Biochemist: The target is a head-tail adaptor protein from Phascolarctobacterium: MNPGKLNKRIDLLESVWSGDGQGGRKQEWNLFRNVAAAVVQQAFSSAAIQGAESSLAITEITIRKIPVELTGWRVRYKNEIYEVLSCDNTAADRTILQCRKIVKR

The starting design is an 89-residue minibinder: PSLFEFEKELEEFVKEYFKENPNVTPQEFYEVYQAKMKEVEGDEEAQEIVIDIFFGRLSLMLTERLGIEVPPDAVSVEDLLEAYEKAQQ

Predicted structure:
């Protein structure tokens, strides 16, 4: 009944492809919307039965229902970037994202 | 009008506001936020939309235009204004 409070803030980032002035394209990530969220870090998927898979911890993010398919988008949370691996819109009142942190310098 | 239409209209309003006021300060923008919150007083769903849009835009203004770090635990528009005010000292 009480799925947790949406007491965090995240940025939903949408990819935009633009010309680089030389006939090529480059991918940029633009803020689509800042939304309230519940963030559960290091949630393990049901497939995480091996030690090697535990190093790819899943962050589960819940937001208010949004009529946008977010798989392949990015999330920025506490200055870290996450990729959205799946977007579950089956519930009537919320959207649940399964995310993985992108660890790059 | 529906909440979906309100959200779209508010996004356009903020976009046009920055086009017309490219040098708006965080304090001035916060005053616009307060005016919008007053317009939707008593409507919690509309208030959430106002907060979402203004938080996102003020956060971008601080980080990208002004080079001011936003505290990672900021959750309200007032938290962002406070970060701006601290940076001014």
């Amino acid at each position: 009944m009480n799925p947790g409070k949406l007491n965090k803030r995240i940025d939903l980032l949408e990819s935009v492809w633009s010309g680089d002035g030389q006939g090529g394209r480059k991918q940029e990530w633009n803020l689509f919307r800042n939304v309230a969220a519940a963030v559960v870090q290091q949630a393990f998927s049901s497939a995480a039965i091996q030690g090697a898979e535990s190093s790819l911890a899943i962050t589960e993010i819940t937001i208010r229902k949004i009529p946008v398919e977010l798989t392949g988008w990015r999330v920025r949370y506490k200055n870290e970037i996450y990729e959205v691996l799946s977007c579950d819109n089956t519930a009537a009142d919320r959207t649940i994202l399964q995310c993985r942190k992108i660890v790059k310098r | 009008p529906s909440l979906f239409e309100f959200e779209k209209e508010l996004e356009e309003f903020v976009k046009e506001y920055f086009k017309e006021n490219p040098n708006v300060t965080p304090q001035e923008f916060y005053e616009v936020y307060q005016a919008k919150m007053k317009e939707v007083e008593g409507d919690e769903e509309a208030q959430e939309i106002v907060i979402d849009i203004f938080f996102g835009r003020l956060s971008l203004m601080l980080t990208e235009r002004l080079g001011i770090e936003v505290p990672p635990d900021a959750v309200s528009v007032e938290d962002l204004l406070e970060a701006y005010e601290k940076a001014q000292q």

How does it sit?

Structural biologist: Mostly along its third helix, against the target's strands. There the binder's Asp52 forms salt bridges with target Arg9 and Arg64, Glu48 pairs with Arg64, Phe55 rests on Arg9 and Asn34, and Leu60 meets Leu31. From helix 1, Glu7 and Glu11 pair with target Arg33. All the structures and binding effects here come from computation, not measurement.

Biochemist: Does F6R/E11D improve the fit with the target?

Structural biologist: Yes, predicted binding improves greatly, and this mutant becomes the current lead. Binder position 6 makes no lasting contact either way, and the shorter Asp11 gives up the salt bridge to target Arg33. Binder Asp52 gains packing on target Val35, while Glu48 loses its bridge to target Arg64. That hardly explains the gain, and neither mutation can be credited alone.

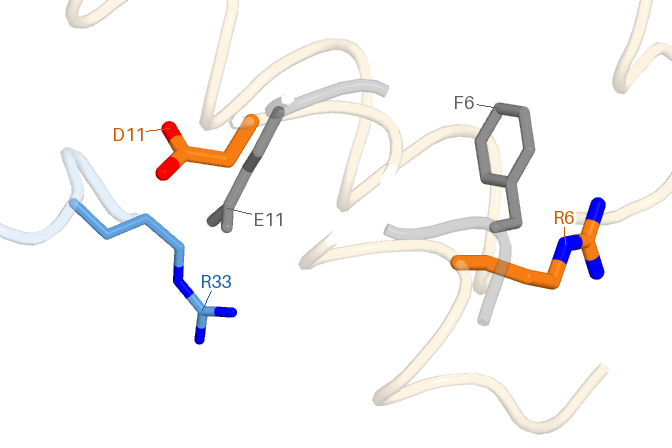
F6R/E11D with target Arg33, showing old side chains in gray, new ones in orange and target residues in blue. The close-ups each come from a single predicted structure, whose polar contacts are dashed; the text counts only contacts that most of the models share.

Biochemist: What about D52S/A74L? Worth it?

Structural biologist: Probably not; binding is predicted to fall sharply. Binder Asp52 paired with target Arg9 and nestled against Arg33, Asn34 and Val35. Serine offers only hydrogen bonds to Arg9 and the Asn34 backbone, although binder Glu48 now bridges to Arg9. In a binder loop, Leu74 loses alanine's faint touch on Arg9. Either mutation could be responsible.

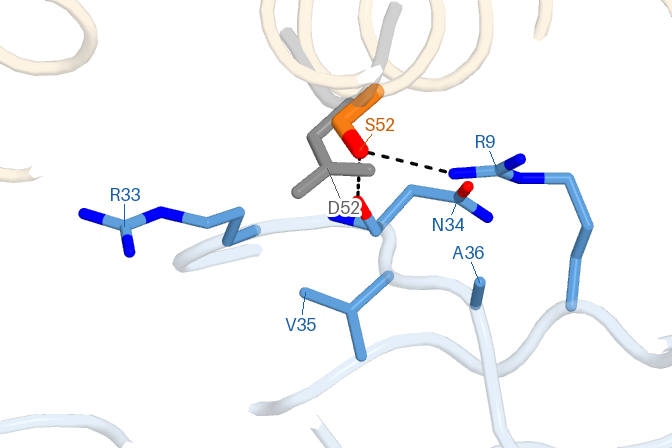
D52S with target Arg9, Arg33, Asn34, Val35 and Ala36.

Biochemist: Does I51W disrupt the binder's association with the target?

Structural biologist: Yes, severely, in the prediction. Binder Ile51, on helix 3, only grazed target Arg9. Tryptophan lies against Asn7, Arg9 and Ala36, but the binder shifts. Its Asp52 gains hydrogen bonds to target Arg9 and Ala36 while leaving Val35, and its Glu7 loses target Arg33. The bulky ring seems to cost more than it adds.

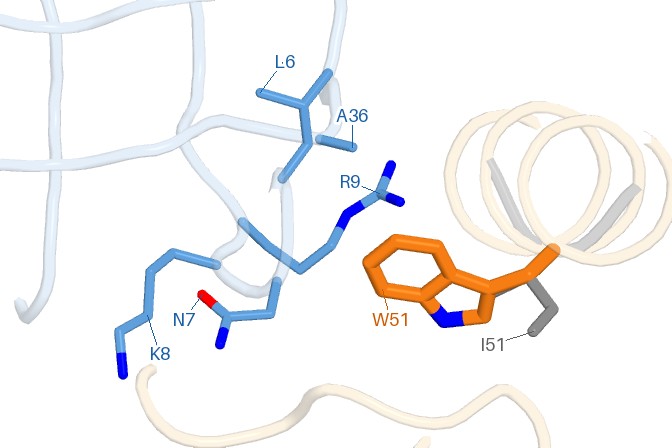
I51W, the old binder laid onto the new pose, with target Leu6, Asn7, Lys8, Arg9 and Ala36.

Biochemist: With E48D/D52L, would the complex be more or less stable?

Structural biologist: Much less stable, by prediction, with no reliable placement of the binder. Its Glu48 had leaned on target Arg64, and its Asp52 paired with target Arg9. Shortening one acid and making the other greasy plausibly suits those arginines poorly.

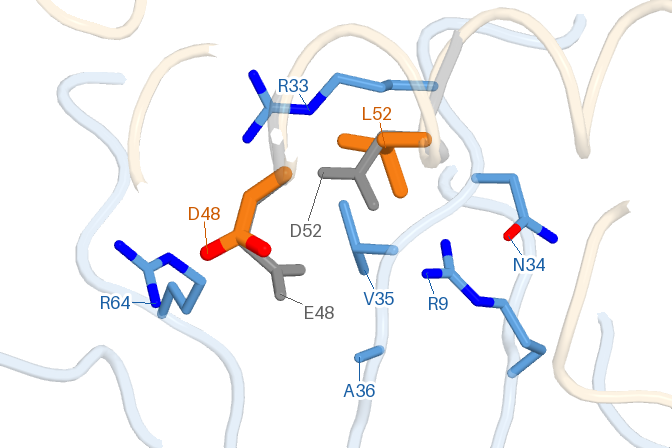
E48D/D52L laid onto the earlier pose, with target Arg9, Arg33, Asn34, Val35, Ala36 and Arg64.

Biochemist: Would you estimate that I51E improves, impairs or maintains binding?

Structural biologist: It likely impairs predicted binding heavily. Like isoleucine, the glutamate merely brushes target Arg9, forming no salt bridge. Binder Val75 gains a backbone hydrogen bond to Arg9, but Pro72 comes off target Lys78. Taken with tryptophan, this suggests position 51 prefers a moderately sized hydrophobic residue.

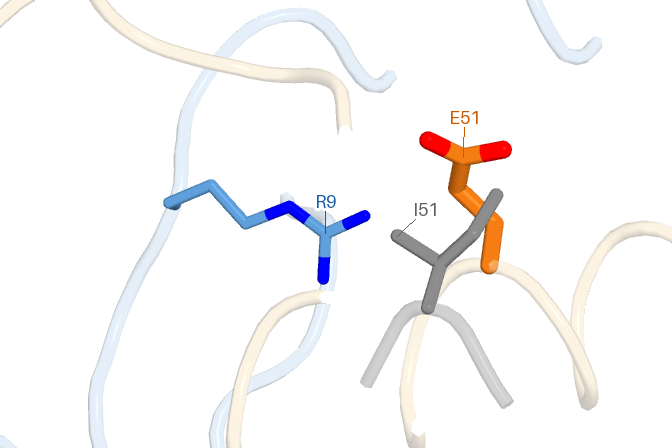
I51E with target Arg9.

Biochemist: Might the F55N mutant be expected to bind more poorly?

Structural biologist: Yes, far poorer binding is expected, and no dependable pose emerges. The binder's Phe55 ring covered target Arg9 and Asn34. A small, polar asparagine presumably cannot replace that broad, flat surface.

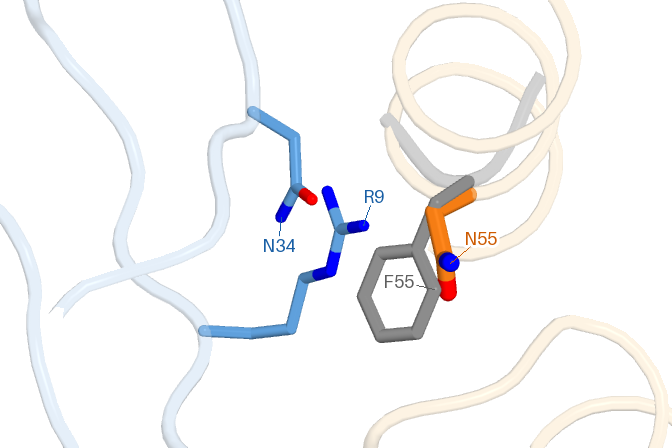
F55N with target Arg9 and Asn34.

Biochemist: Does D52S on its own improve complementarity?

Structural biologist: No, predicted binding worsens. Serine again trades the salt bridge and packing for hydrogen bonds to target Arg9 and the Asn34 backbone. Binder Glu48 pairs with Arg9, apparently without compensating. The drop is smaller than with D52S/A74L, suggesting that Leu74 did harm too.

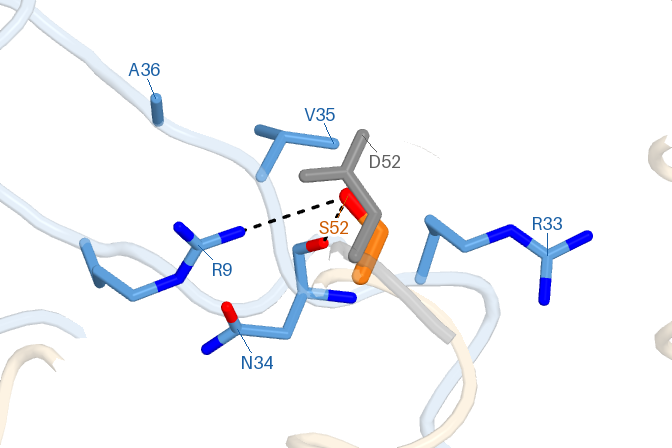
D52S with target Arg9, Arg33, Asn34, Val35 and Ala36.

Biochemist: Is R57Y worth making?

Structural biologist: Probably not; a steep fall in binding is predicted. Neither arginine nor tyrosine at this spot on the binder's third helix touches the target consistently, so the contacts don't explain it.

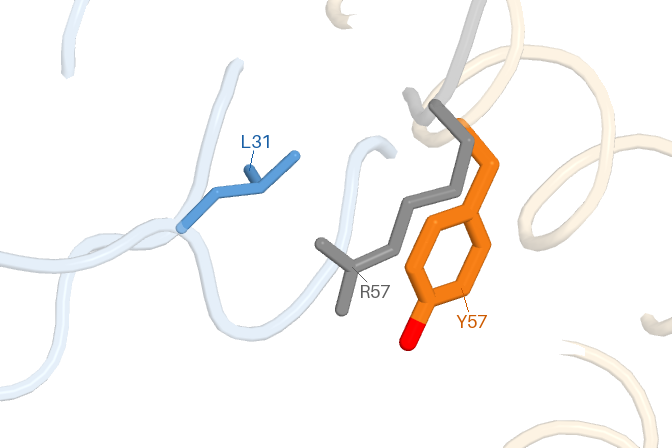
R57Y with target Leu31.

Biochemist: Does A74Q disrupt association?

Structural biologist: Yes, it is predicted to disrupt it badly, leaving the binder's position uncertain. The binder's Ala74 only skimmed target Arg9, so perhaps its loop needs a small residue there.

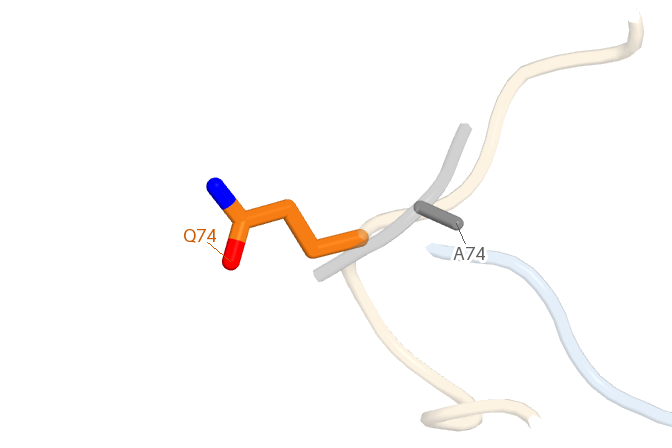
A74Q laid onto the earlier pose, with no target residue close enough to draw.

Biochemist: If E48G/F55H went in, would the complex gain or lose stability?

Structural biologist: It is predicted to lose a great deal, with no convincing pose. Glycine removes the side chain that met target Arg64 and may loosen helix 3. Histidine puts a smaller, more polar ring where phenylalanine covered target Arg9 and Asn34. Their effects can't be separated.

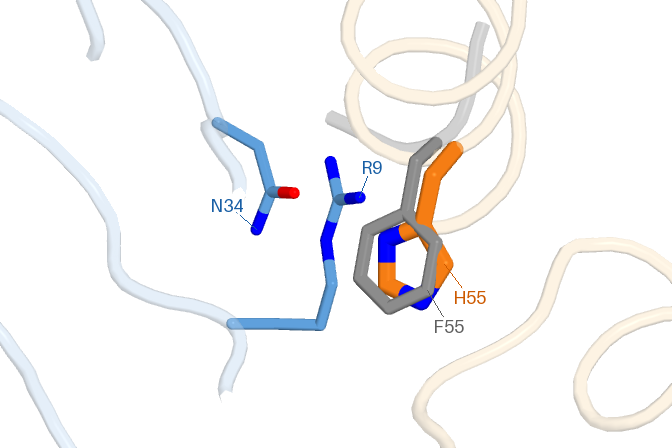
F55H with target Arg9 and Asn34.

Biochemist: What's your estimate for D52Y?

Structural biologist: It likely impairs binding severely; the prediction settles on no clear arrangement. Tyrosine lacks the charge that paired with target Arg9 and is probably too large for aspartate's place against Arg33, Asn34 and Val35.

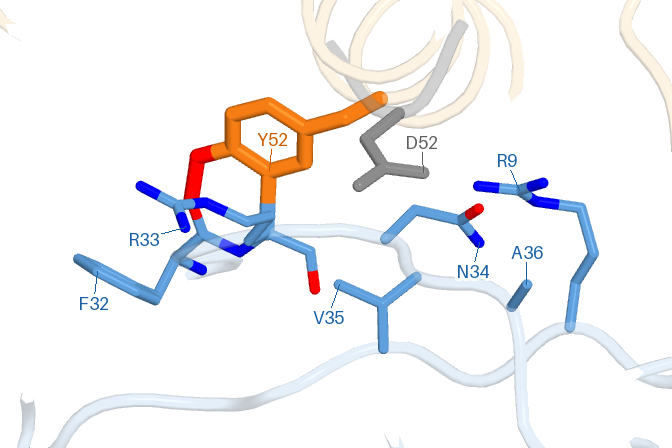
D52Y with target Arg9, Phe32, Arg33, Asn34, Val35 and Ala36.

Biochemist: Should we expect R57I to bind more poorly?

Structural biologist: Yes, much weaker binding is expected, without a trustworthy pose. Binder Arg57 had no steady target partner, yet both replacements fare badly. It may support the binder's own structure, though that is a guess.

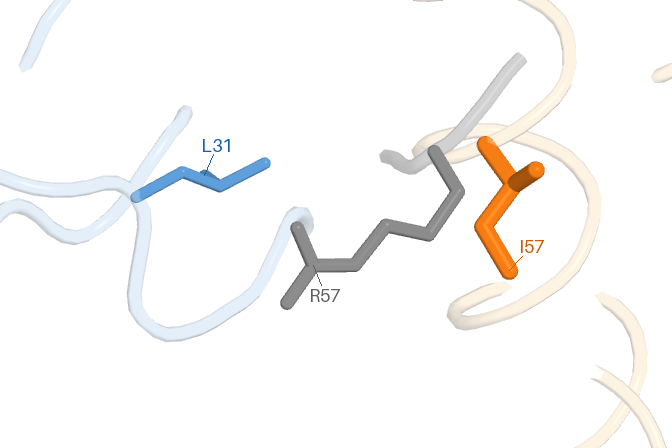
R57I with target Leu31.

Biochemist: Does A74H make the interface more complementary?

Structural biologist: No, computed binding worsens. Histidine only grazes target Arg9, as alanine did, so the contacts give no reason. Every larger residue tried at binder position 74 has accompanied a loss, which fits a preference for something small.

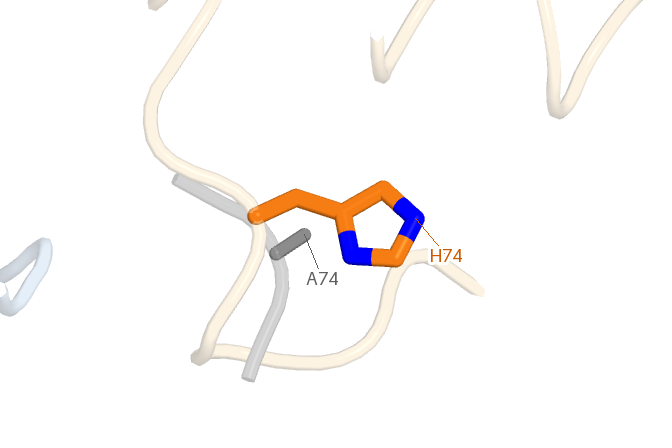
A74H, with no target residue close enough to draw.

Biochemist: I'm thinking about F55L/L60V. Worth it?

Structural biologist: Probably not; binding is predicted to drop substantially. Binder Leu55 keeps target Arg9 but loses Asn34, while Val60 still meets target Leu31. The missing ring is a plausible cause, but the shorter valine could contribute.

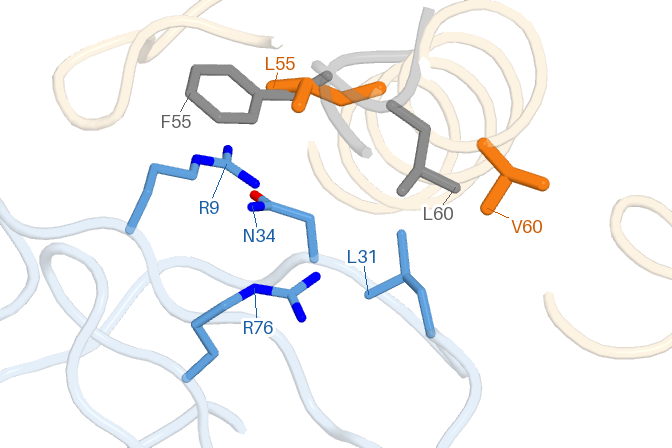
F55L/L60V with target Arg9, Leu31, Asn34 and Arg76.

Biochemist: Would D52I/F55Y disrupt the association?

Structural biologist: Yes, the predicted disruption is large, and the binder finds no well-defined position. Isoleucine cannot form aspartate's salt bridge to target Arg9, and tyrosine adds a hydroxyl to the ring that lay on Arg9 and Asn34. Since losing binder Asp52 already hurts, this says little about tyrosine alone.

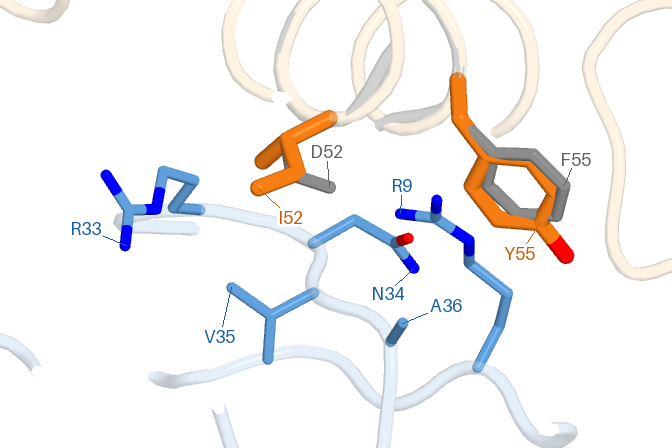
D52I/F55Y laid onto the earlier pose, with target Arg9, Arg33, Asn34, Val35 and Ala36.

Biochemist: Would P72E make the complex more or less stable?

Structural biologist: More stable, by prediction, so this mutant is now the current lead. In the binder's loop, glutamate rests against target Lys78 as proline did. A negative charge beside that lysine may help, although no salt bridge appears.

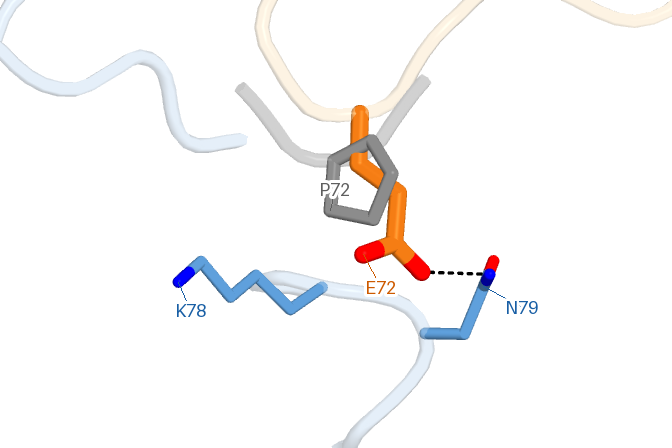
P72E with target Lys78 and Asn79.

Biochemist: Do you estimate that S59K improves, impairs or maintains binding?

Structural biologist: It likely improves predicted binding, and the mutant takes over as the current lead. Binder Ser59, on helix 3, had no lasting contact. Lysine forms a salt bridge with the target's Asp11, and its length and positive charge probably account for the gain.

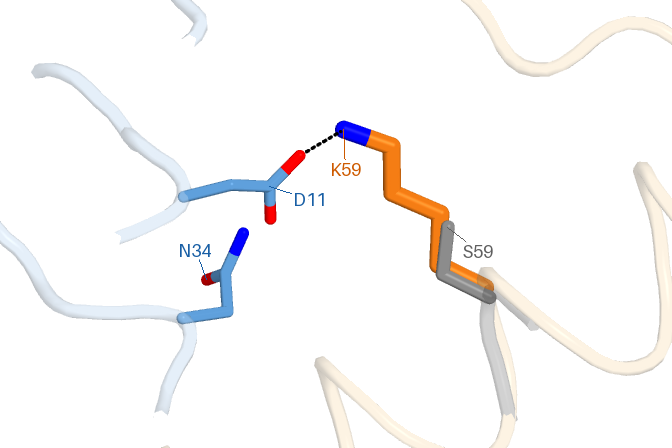
S59K with target Asp11 and Asn34.

Biochemist: Which design comes out best overall?

Structural biologist: The one carrying F6R/E11D/S59K/P72E, predicted to bind far better than the start, with a confidently modelled interface: PSLFEREKELDEFVKEYFKENPNVTPQEFYEVYQAKMKEVEGDEEAQEIVIDIFFGRLKLMLTERLGIEVPEDAVSVEDLLEAYEKAQQ

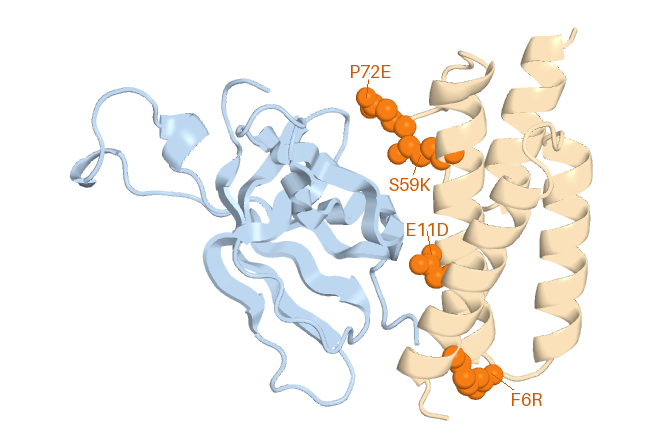
The final complex, with the target pale blue, the binder pale orange and side chains that differ from the start as orange spheres.

Biochemist: So what does this target want from a binder?

Structural biologist: The predictions favor acids facing its arginines. In the final model, binder Asp52 bridges target Arg9 and Arg64, binder Glu7 pairs with Arg33 and Arg64, and binder Asp11 now reaches Arg33. They also favor lysine at binder position 59, opposite the target's Asp11, and glutamate at 72, beside target Lys78.

For packing, they favor phenylalanine at binder position 55, over target Arg9 and Asn34. Binder Leu60 on target Leu31, Glu48 on Asn2 and Arg64, Ile53 on Arg33, and Phe4 on Pro67 and Val68 add support, though none was changed alone.

In the binder, they argue against neutral residues at 52, smaller or more polar ones at 55, bulk or an acid at 51, and enlarging Ala74. They also favor keeping Arg57, even though it makes no steady contact with the target.